# A nanobody against a Jenstvirus protein, mutation by mutation

Our starting design is a 115-residue nanobody, modelled against the putative replication termination protein of Jenstvirus jenst. Every structure and binding effect we discuss is computed, and none is measured. Residues are numbered sequentially along each chain, with no antibody numbering scheme.

Here is the target: MMKRNNRERNFLTKQRAFLKVYLITKIKKGRSYGLQLARELADEFIRDGFVPTSAEVYRSLDELVEQGIVSRHTQLQEGTEKKPIIIYKISDLHRADSYLQLVQQDLKRSQRLIEKALKDNFHK

And here is the starting nanobody: QVQLVESGGGLVQAGGSLRLSCAASGFLFGLLLNAWYRQAPGKEREWVAAIFDDEDTTKYADSVKGRFTISRDNAKNTVYLQMNSLKPEDTAVYYCYVSGYREYWGQGTQVTVSA

Folding the sequences together gives this model.
């Protein structure tokens, strides 16, 4: 019998590289706003119970900026009373693609390890 | 510290209705969405419904579309799941979920639908 387990969710949701792949891909396709990214990622993962929190999304964006993959910009909206908004763009496509390739290798290895654990320890 | 308290579960005959409530105690910083999940004995927990922070965007699992409605009262920090035309297959423990800056789960409320 399975019950809700925060440790199991923390295991998967703490994989920063996993989240960064989705962020890079969406930003390449023209997504620019952190809230939009957070909403789209929530929609992507709600069925699996692994919704990233907004803290996790913004921290991953900060790390992508620090890595030189994404750039953060402040943009003033039209109108006199509107607050500035933060937008994200790909800063270096080669760095982004190289990072994606490295994470793909890591994800494939993780997949093999998970499959091995399930095969070795759980039988029906 | 935020806690989620579900209420409204119980026993009902097939075809009946129940309304679940999920009240948050404390401040929900950076709210992104509220959702309901459910888990029947011996099965994986499954997603049921979600309402996003814009309150206009709602999503439903195929098995409940047209029968269940999720809604939110921001003044009370409370999310509701109206469950109509209940079937025995809806029998499960229902869990409230919130995602925002952090995530939170309720303790669950039992819903039992008799034939």
């Amino acid at each position: 019998m399975m019950k809700r387990n925060n440790r199991e969710r923390n295991f998967l949701t703490k994989q920063r590289a996993f989240l960064k792949v989705y962020l890079i891909t969406k930003i390449k396709k023209g997504r620019s706003y952190g809230l939009q990214l957070a909403r789209e990622l929530a929609d992507e993962f709600i069925r699996d119970g692994f919704v990233p929190t907004s803290a996790e999304v913004y921290r991953s964006l900060d790390e992508l900026v620090e890595q030189g993959i994404v750039s953060r910009h402040t943009q003033l909206q039209e109108g006199t009373e509107k607050k500035p908004i933060i937008i994200y763009k790909i800063s270096d496509l080669h760095r982004a693609d190289s990072y994606l390739q490295l994470v793909q290798q890591d994800l494939k290895r993780s997949q093999r390890l998970i499959e091995k654990a399930l095969k070795d320890n759980f039988h029906k | 510290q935020v806690q989620l308290v579900e209420s409204g579960g119980g026993l009902v005959q097939a075809g009946g209705s129940l309304r679940l409530s999920c009240a948050a105690s404390g401040f929900l910083f950076g709210l992104l969405l509220n959702a309901w999940y459910r888990q029947a004995p011996g099965k994986e927990r499954e997603w049921v419904a979600a309402i996003f922070d814009d309150e206009d965007t709602t999503k439903y699992a195929d098995s409940v579309k047209g029968r269940f409605t999720i809604s939110r009262d921001n003044a009370k920090n409370t999310v509701y799941l109206q469950m109509n035309s209940l079937k025995p297959e809806d029998t499960a423990v229902y869990y409230c979920y919130v995602s925002g800056y952090r995530e939170y789960w309720g303790q669950g409320t039992q819903v039992t639908v008799s034939a």

The nanobody sits across a helical surface and a neighbouring loop. In CDR1, L32 rests on target A38, R39 and A42, and L33 on target I46. In CDR2, F52 lies against target R39 and D43, D53 and D54 form salt bridges with R39, and K59 pairs with D43. Framework residues Y37 and W47 also meet target I46. CDR3 follows target V51 through A55, where binder G100 hydrogen-bonds to S54.

Mutations are always in the binder, and we compare each candidate with the parent sequence, the best design so far.

## L32F

With L32F, predicted binding weakens. The CDR1 phenylalanine covers the same target residues as leucine, A38, R39 and A42, and binder L33 picks up target V51. Those contacts don't explain the loss, though a rigid ring may fit this helix face less comfortably.

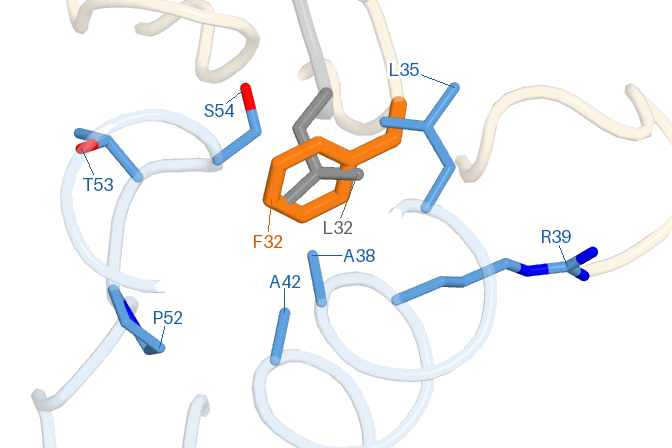
L32F beside target A38, R39 and A42, with the old side chain gray, the new one orange and target residues blue. Throughout, dashed lines are the polar contacts of just the one model drawn; the text counts only contacts that most of the models share.

## L32H + D53M + G100V

The L32H + D53M + G100V change seems to hurt badly in the model, and no reliable pose emerges. It puts a polar ring in CDR1, removes a CDR2 charge that paired with target R39, and adds a branched side chain beside target S54. We can't separate their effects, and the parent stays.

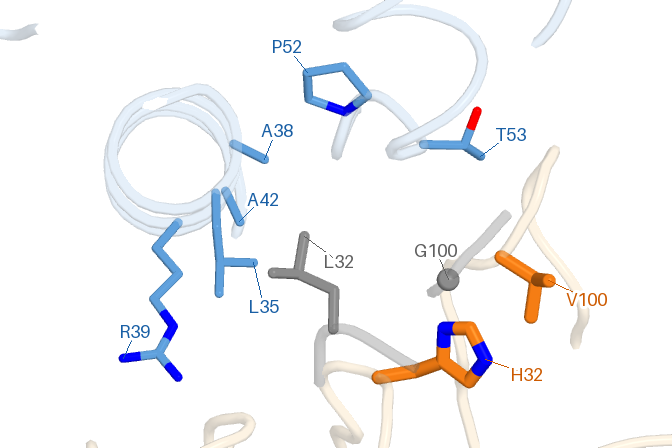
G100V and L32H, with the variant laid onto the earlier design's pose, near target A38, R39 and T53.

## R102H

Predicted binding after R102H remains comparable. Arginine and histidine both only graze target T53, so this CDR3 position probably contributes little. We keep the arginine.

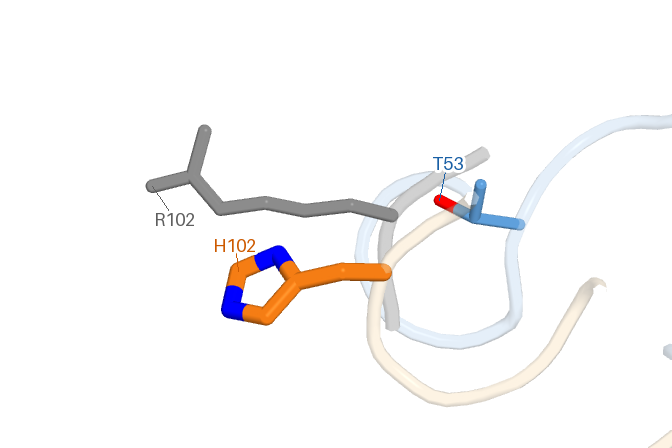
R102H beside target T53.

## G100H

G100H sharply decreases the nanobody's predicted affinity. Glycine hydrogen-bonds through its backbone to target S54, while the histidine candidate can't be placed with confidence. This stretch of CDR3 may need glycine's small size or its conformational freedom.

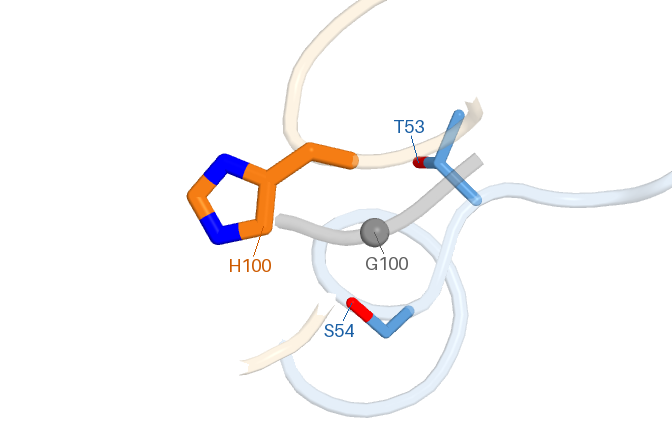
G100H beside target T53 and S54.

## L33F + D53E + G100S

If we adopt L33F + D53E + G100S, we expect a weaker binder than the parent sequence. The original residues meet target I46, R39 and S54, respectively, but their replacements yield no dependable pose. Each is a modest enlargement, and we can't tell which matters.

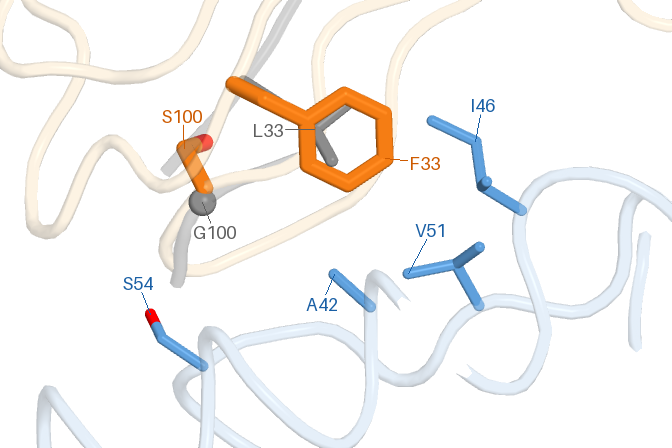
G100S and L33F with target A42, I46, V51 and S54.

## D53R + G100H + E103Y

With D53R + G100H + E103Y, predicted binding weakens greatly, and the pose is again uncertain. A positive charge replaces a partner of target R39, and a ring replaces the glutamate on target T53. G100H was damaging alone, so we learn little about the other two.

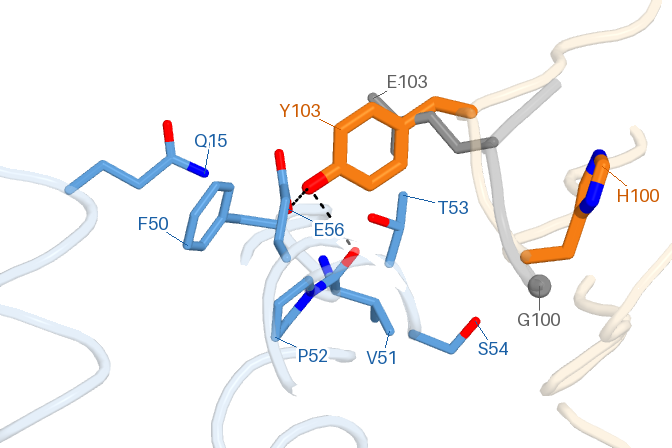
E103Y and G100H near target V51, P52, T53 and S54.

## S99N

The S99N change seems to help predicted binding. Serine in CDR3 only brushes target V51, P52 and T53. Asparagine packs against V51 and hydrogen-bonds to its backbone, although binder D54 loses its packing on target R39. The longer amide plausibly reaches a loop backbone that serine couldn't engage. This becomes the parent sequence.

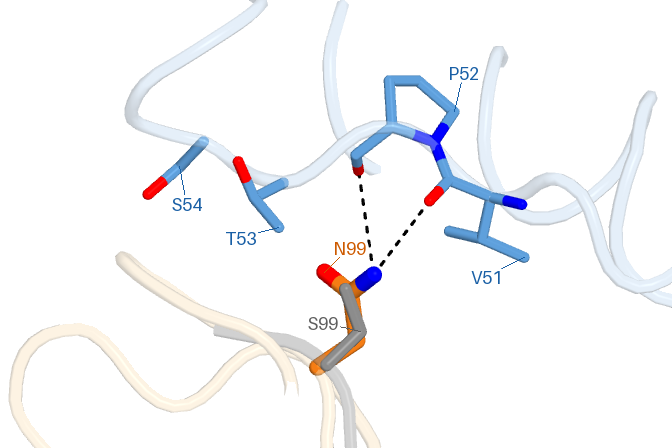
S99N beside target V51, P52, T53 and S54.

## L32F + L33Y + A35V

Predicted binding after L32F + L33Y + A35V deteriorates severely, leaving no trustworthy pose. In the parent, L32 lies on target A38 and R39, L33 rests on target I46, and A35 just reaches I46. Enlarging all three could crowd CDR1 against the helix, but only L32F has been tested alone.

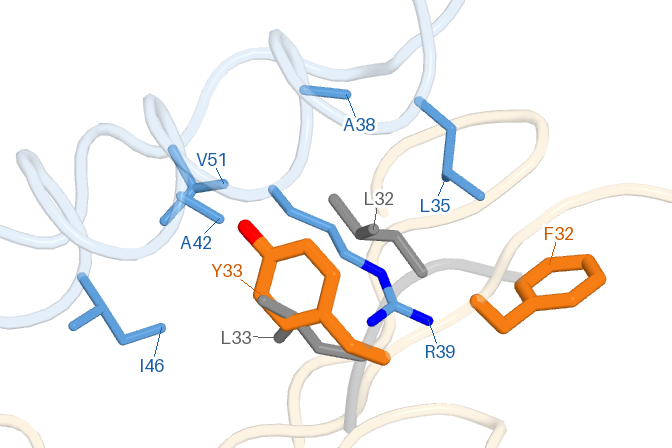
L33Y and L32F, with the variant laid onto the earlier design's pose, near target A38, R39, A42 and I46.

## Y97A

Y97A greatly decreases computed affinity. In this parent, the CDR3 tyrosine makes only a glancing contact with target V51, and alanine makes no lasting one. But look at the neighbours: binder L33 loses target I46, and binder Y37 loses both its hydrogen bond to the I46 backbone and its packing on target G49. The ring may support the surrounding binding surface.

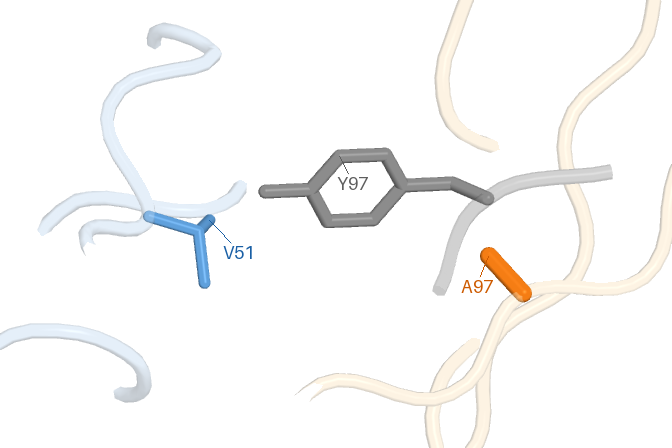
Y97A beside target V51.

## G30D

If we take G30D, we expect it to roughly match the parent sequence. Glycine at this CDR1 position has no stable contact, and aspartate only skims target S54. Binder N99 gains target T53, while binder R45, Y95 and W105 lose contacts with target M2. The parent is unchanged.

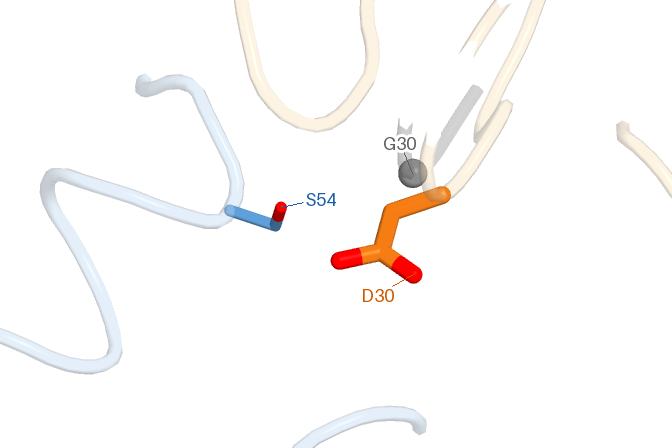
G30D beside target S54.

## E55D

With E55D, predicted binding holds steady. The CDR2 glutamate has no consistent partner, whereas aspartate forms a salt bridge with target R39. Binder D53 loses its own bridge to R39, so this looks like one acid taking over from another. We don't carry it forward here.

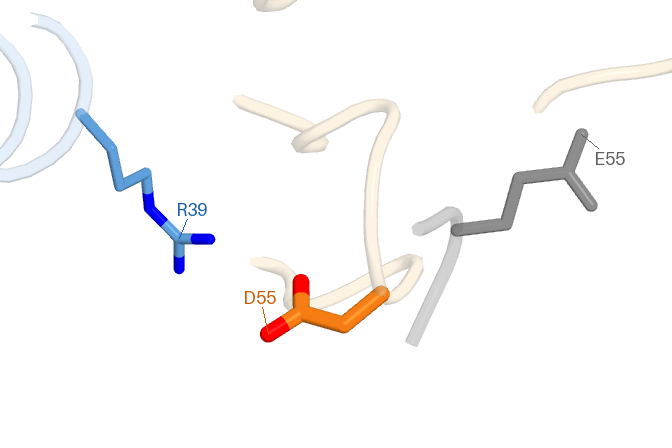
E55D near target R39, with the old binder laid onto the new pose.

## D54S

The D54S change seems to hurt predicted binding. Serine packs against target R39 and hydrogen-bonds to it, but the salt bridge is gone, as are the contacts of binder R45, Y95 and W105 with target M2. G30D lost those same contacts without apparent cost, so the missing negative charge is the likelier explanation.

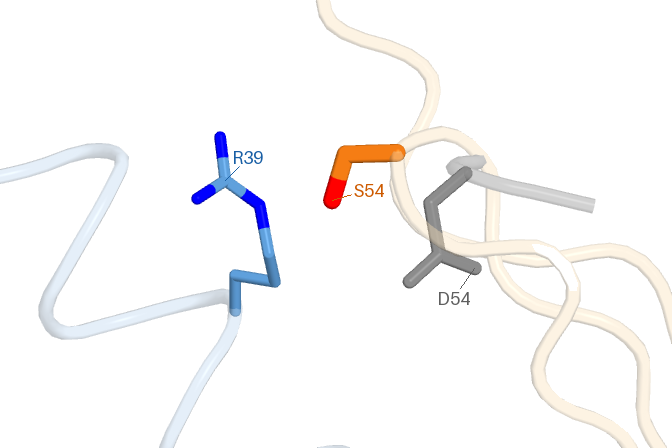
D54S near target R39, with the old binder laid onto the new pose.

## D53Y

Modelled binding after D53Y deteriorates. The salt bridge to target R39 disappears, and tyrosine finds no regular partner. Binder L33 and Y37 lose target I46, and Y37 also loses G49, while binder Y60 and N99 gain target R47 and T53, respectively. E55D gave up this bridge harmlessly but supplied another, so the uncompensated loss, or the wider rearrangement, may be responsible.

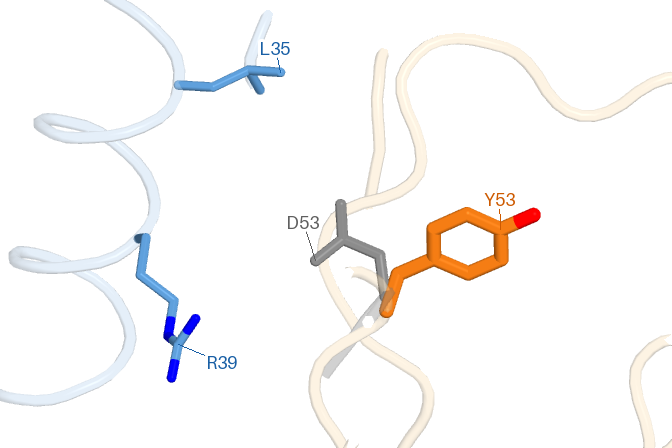
D53Y with target L35 and R39.

## L32I + E55D + E103Q

Together, L32I + E55D + E103Q increase predicted affinity. Isoleucine keeps leucine's contacts with target A38 and R39 and adds S54. D55 again takes over the R39 salt bridge from binder D53. Glutamine stays on target T53, giving up a salt bridge that E103 makes with target K14 in the parent.

Elsewhere, binder D54 regains packing on R39, and binder K59 hydrogen-bonds to the target D43 backbone, though it also nears the like-charged R47. Binder Y37 lets go of target I46 and G49. No single mutation can claim the gain, and E55D alone was neutral. All three enter the parent sequence.

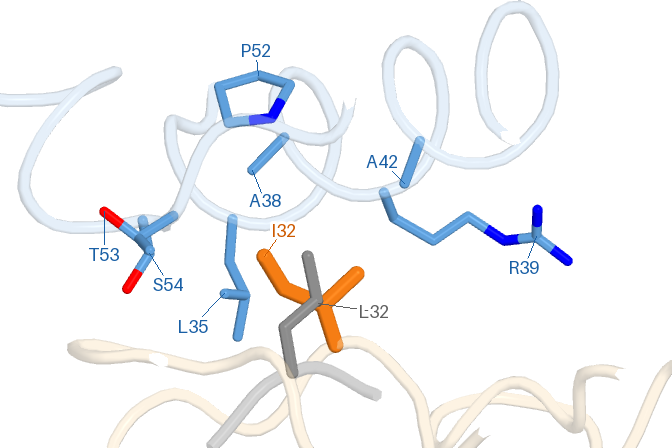
L32I beside target L35, A38, R39, A42 and S54.

## I32Y

If I32Y goes ahead, the parent sequence is predicted to be by far the better binder. Tyrosine retains target A38, R39 and S54 and adds a hydrogen bond to the target P52 backbone. Binder N99 gains one to the target V51 backbone, while binder D54 loses packing on R39. These contacts hardly account for such a drop, but together with L32F, the result suggests that aromatic rings suit this position poorly.

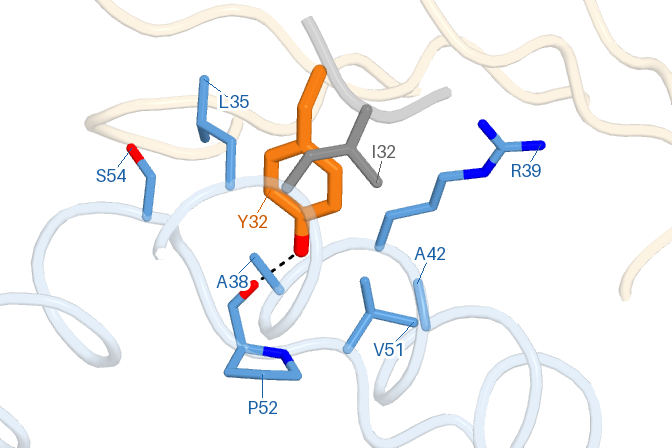
I32Y beside target A38, R39, P52 and S54.

## G100Y

With G100Y, computed binding weakens dramatically. The backbone hydrogen bonds to target S54 survive, and the only contact lost is between binder I32 and target R39. That leaves the size of the effect unexplained. As with histidine, we might suspect strain from placing a side chain where glycine sat.

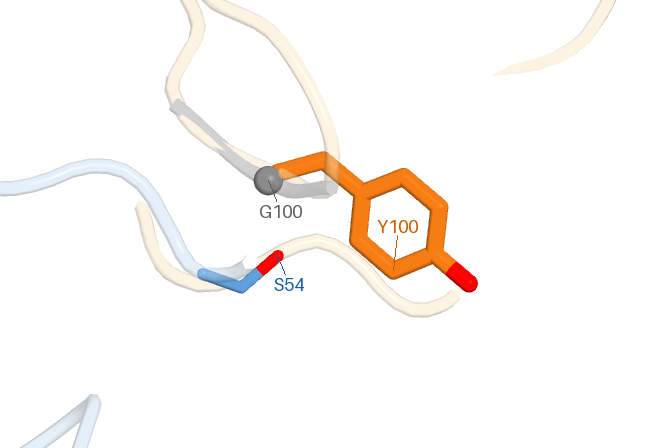
G100Y beside target S54.

## N99D

The N99D change seems to hurt severely in the model. In this parent, asparagine packs on target V51 and T53 and hydrogen-bonds to the P52 backbone, while aspartate gives no convincing pose. The shapes are similar, but aspartate is charged and lacks the amide's hydrogen-bond donor, so it probably can't satisfy a backbone carbonyl.

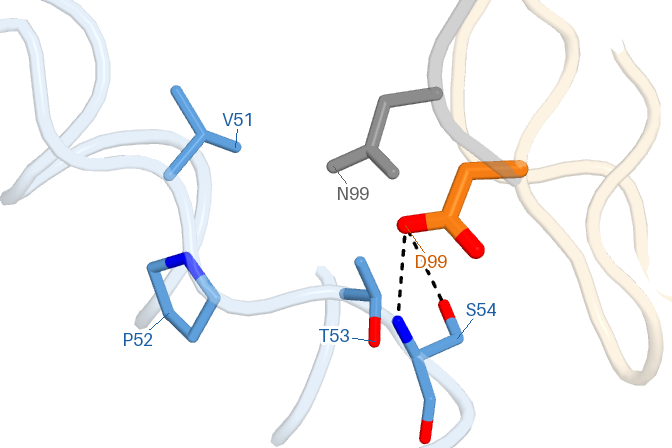
N99D beside target V51, P52, T53 and S54.

## G30D

Predicted binding after G30D improves on the current parent. Glycine here is just within reach of target L35 and S54. Aspartate packs against both and hydrogen-bonds to target S54 and Y58, whose hydroxyls are natural partners for a carboxylate. Binder I32 gains target L35 and binder Y101 gains Y58, while I32 loses its S54 contact and G100 and Y101 each lose a hydrogen bond to S54.

This mutation was neutral earlier, so the intervening triple mutation may have brought CDR1 into a position to use it. We keep it.

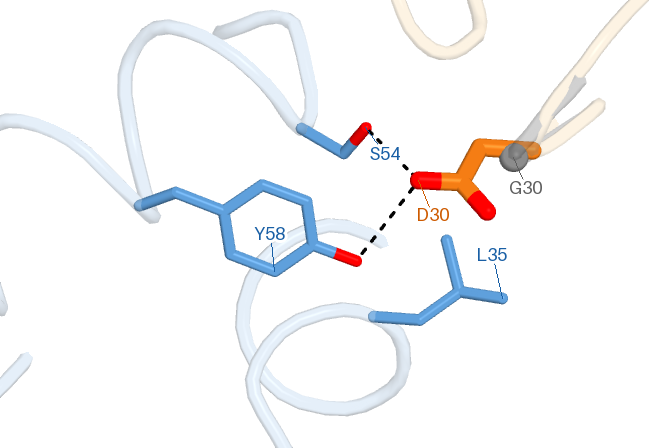
G30D beside target L35, S54 and Y58.

## The resulting design

The best design carries G30D + L32I + E55D + S99N + E103Q. It is predicted to bind far better than the starting nanobody, and its interface is modelled with confidence.

Here is its sequence: QVQLVESGGGLVQAGGSLRLSCAASGFLFDLILNAWYRQAPGKEREWVAAIFDDDDTTKYADSVKGRFTISRDNAKNTVYLQMNSLKPEDTAVYYCYVNGYRQYWGQGTQVTVSA

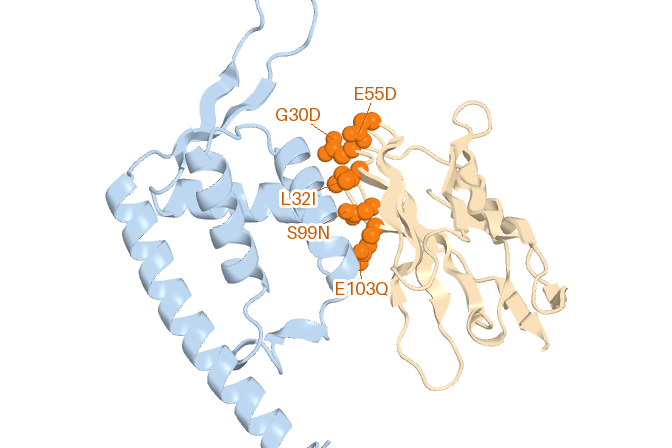
The whole final complex, with the target pale blue, the binder pale orange and side chains that differ from the start shown as orange spheres.

## What this target wants

Along the target helix from L35 to R47, the predictions favor aliphatic side chains at binder positions 32 and 33, with isoleucine on L35 and R39 and leucine on I46. Binder F52 and W47 supply aromatic packing alongside them. Target R39 favors acidic partners, here D54 and D55, while target D43 and R47 pair with binder K59 and D62, respectively.

From target V51 to Y58, the predictions favor well-placed hydrogen bonds: a neutral amide at binder 99 for the loop backbone, glycine at 100 against S54, and, in the final background, aspartate at 30 for S54 and Y58. Binder Y101 covers target A55 and Y58, and Q103 rests on T53.

The predictions argue against aromatic rings at binder 32, replacing G100, a negative charge at 99, and removing acids around target R39 without a substitute. They also favor keeping binder Y97, which appears to matter more than its slight contact with the target would suggest.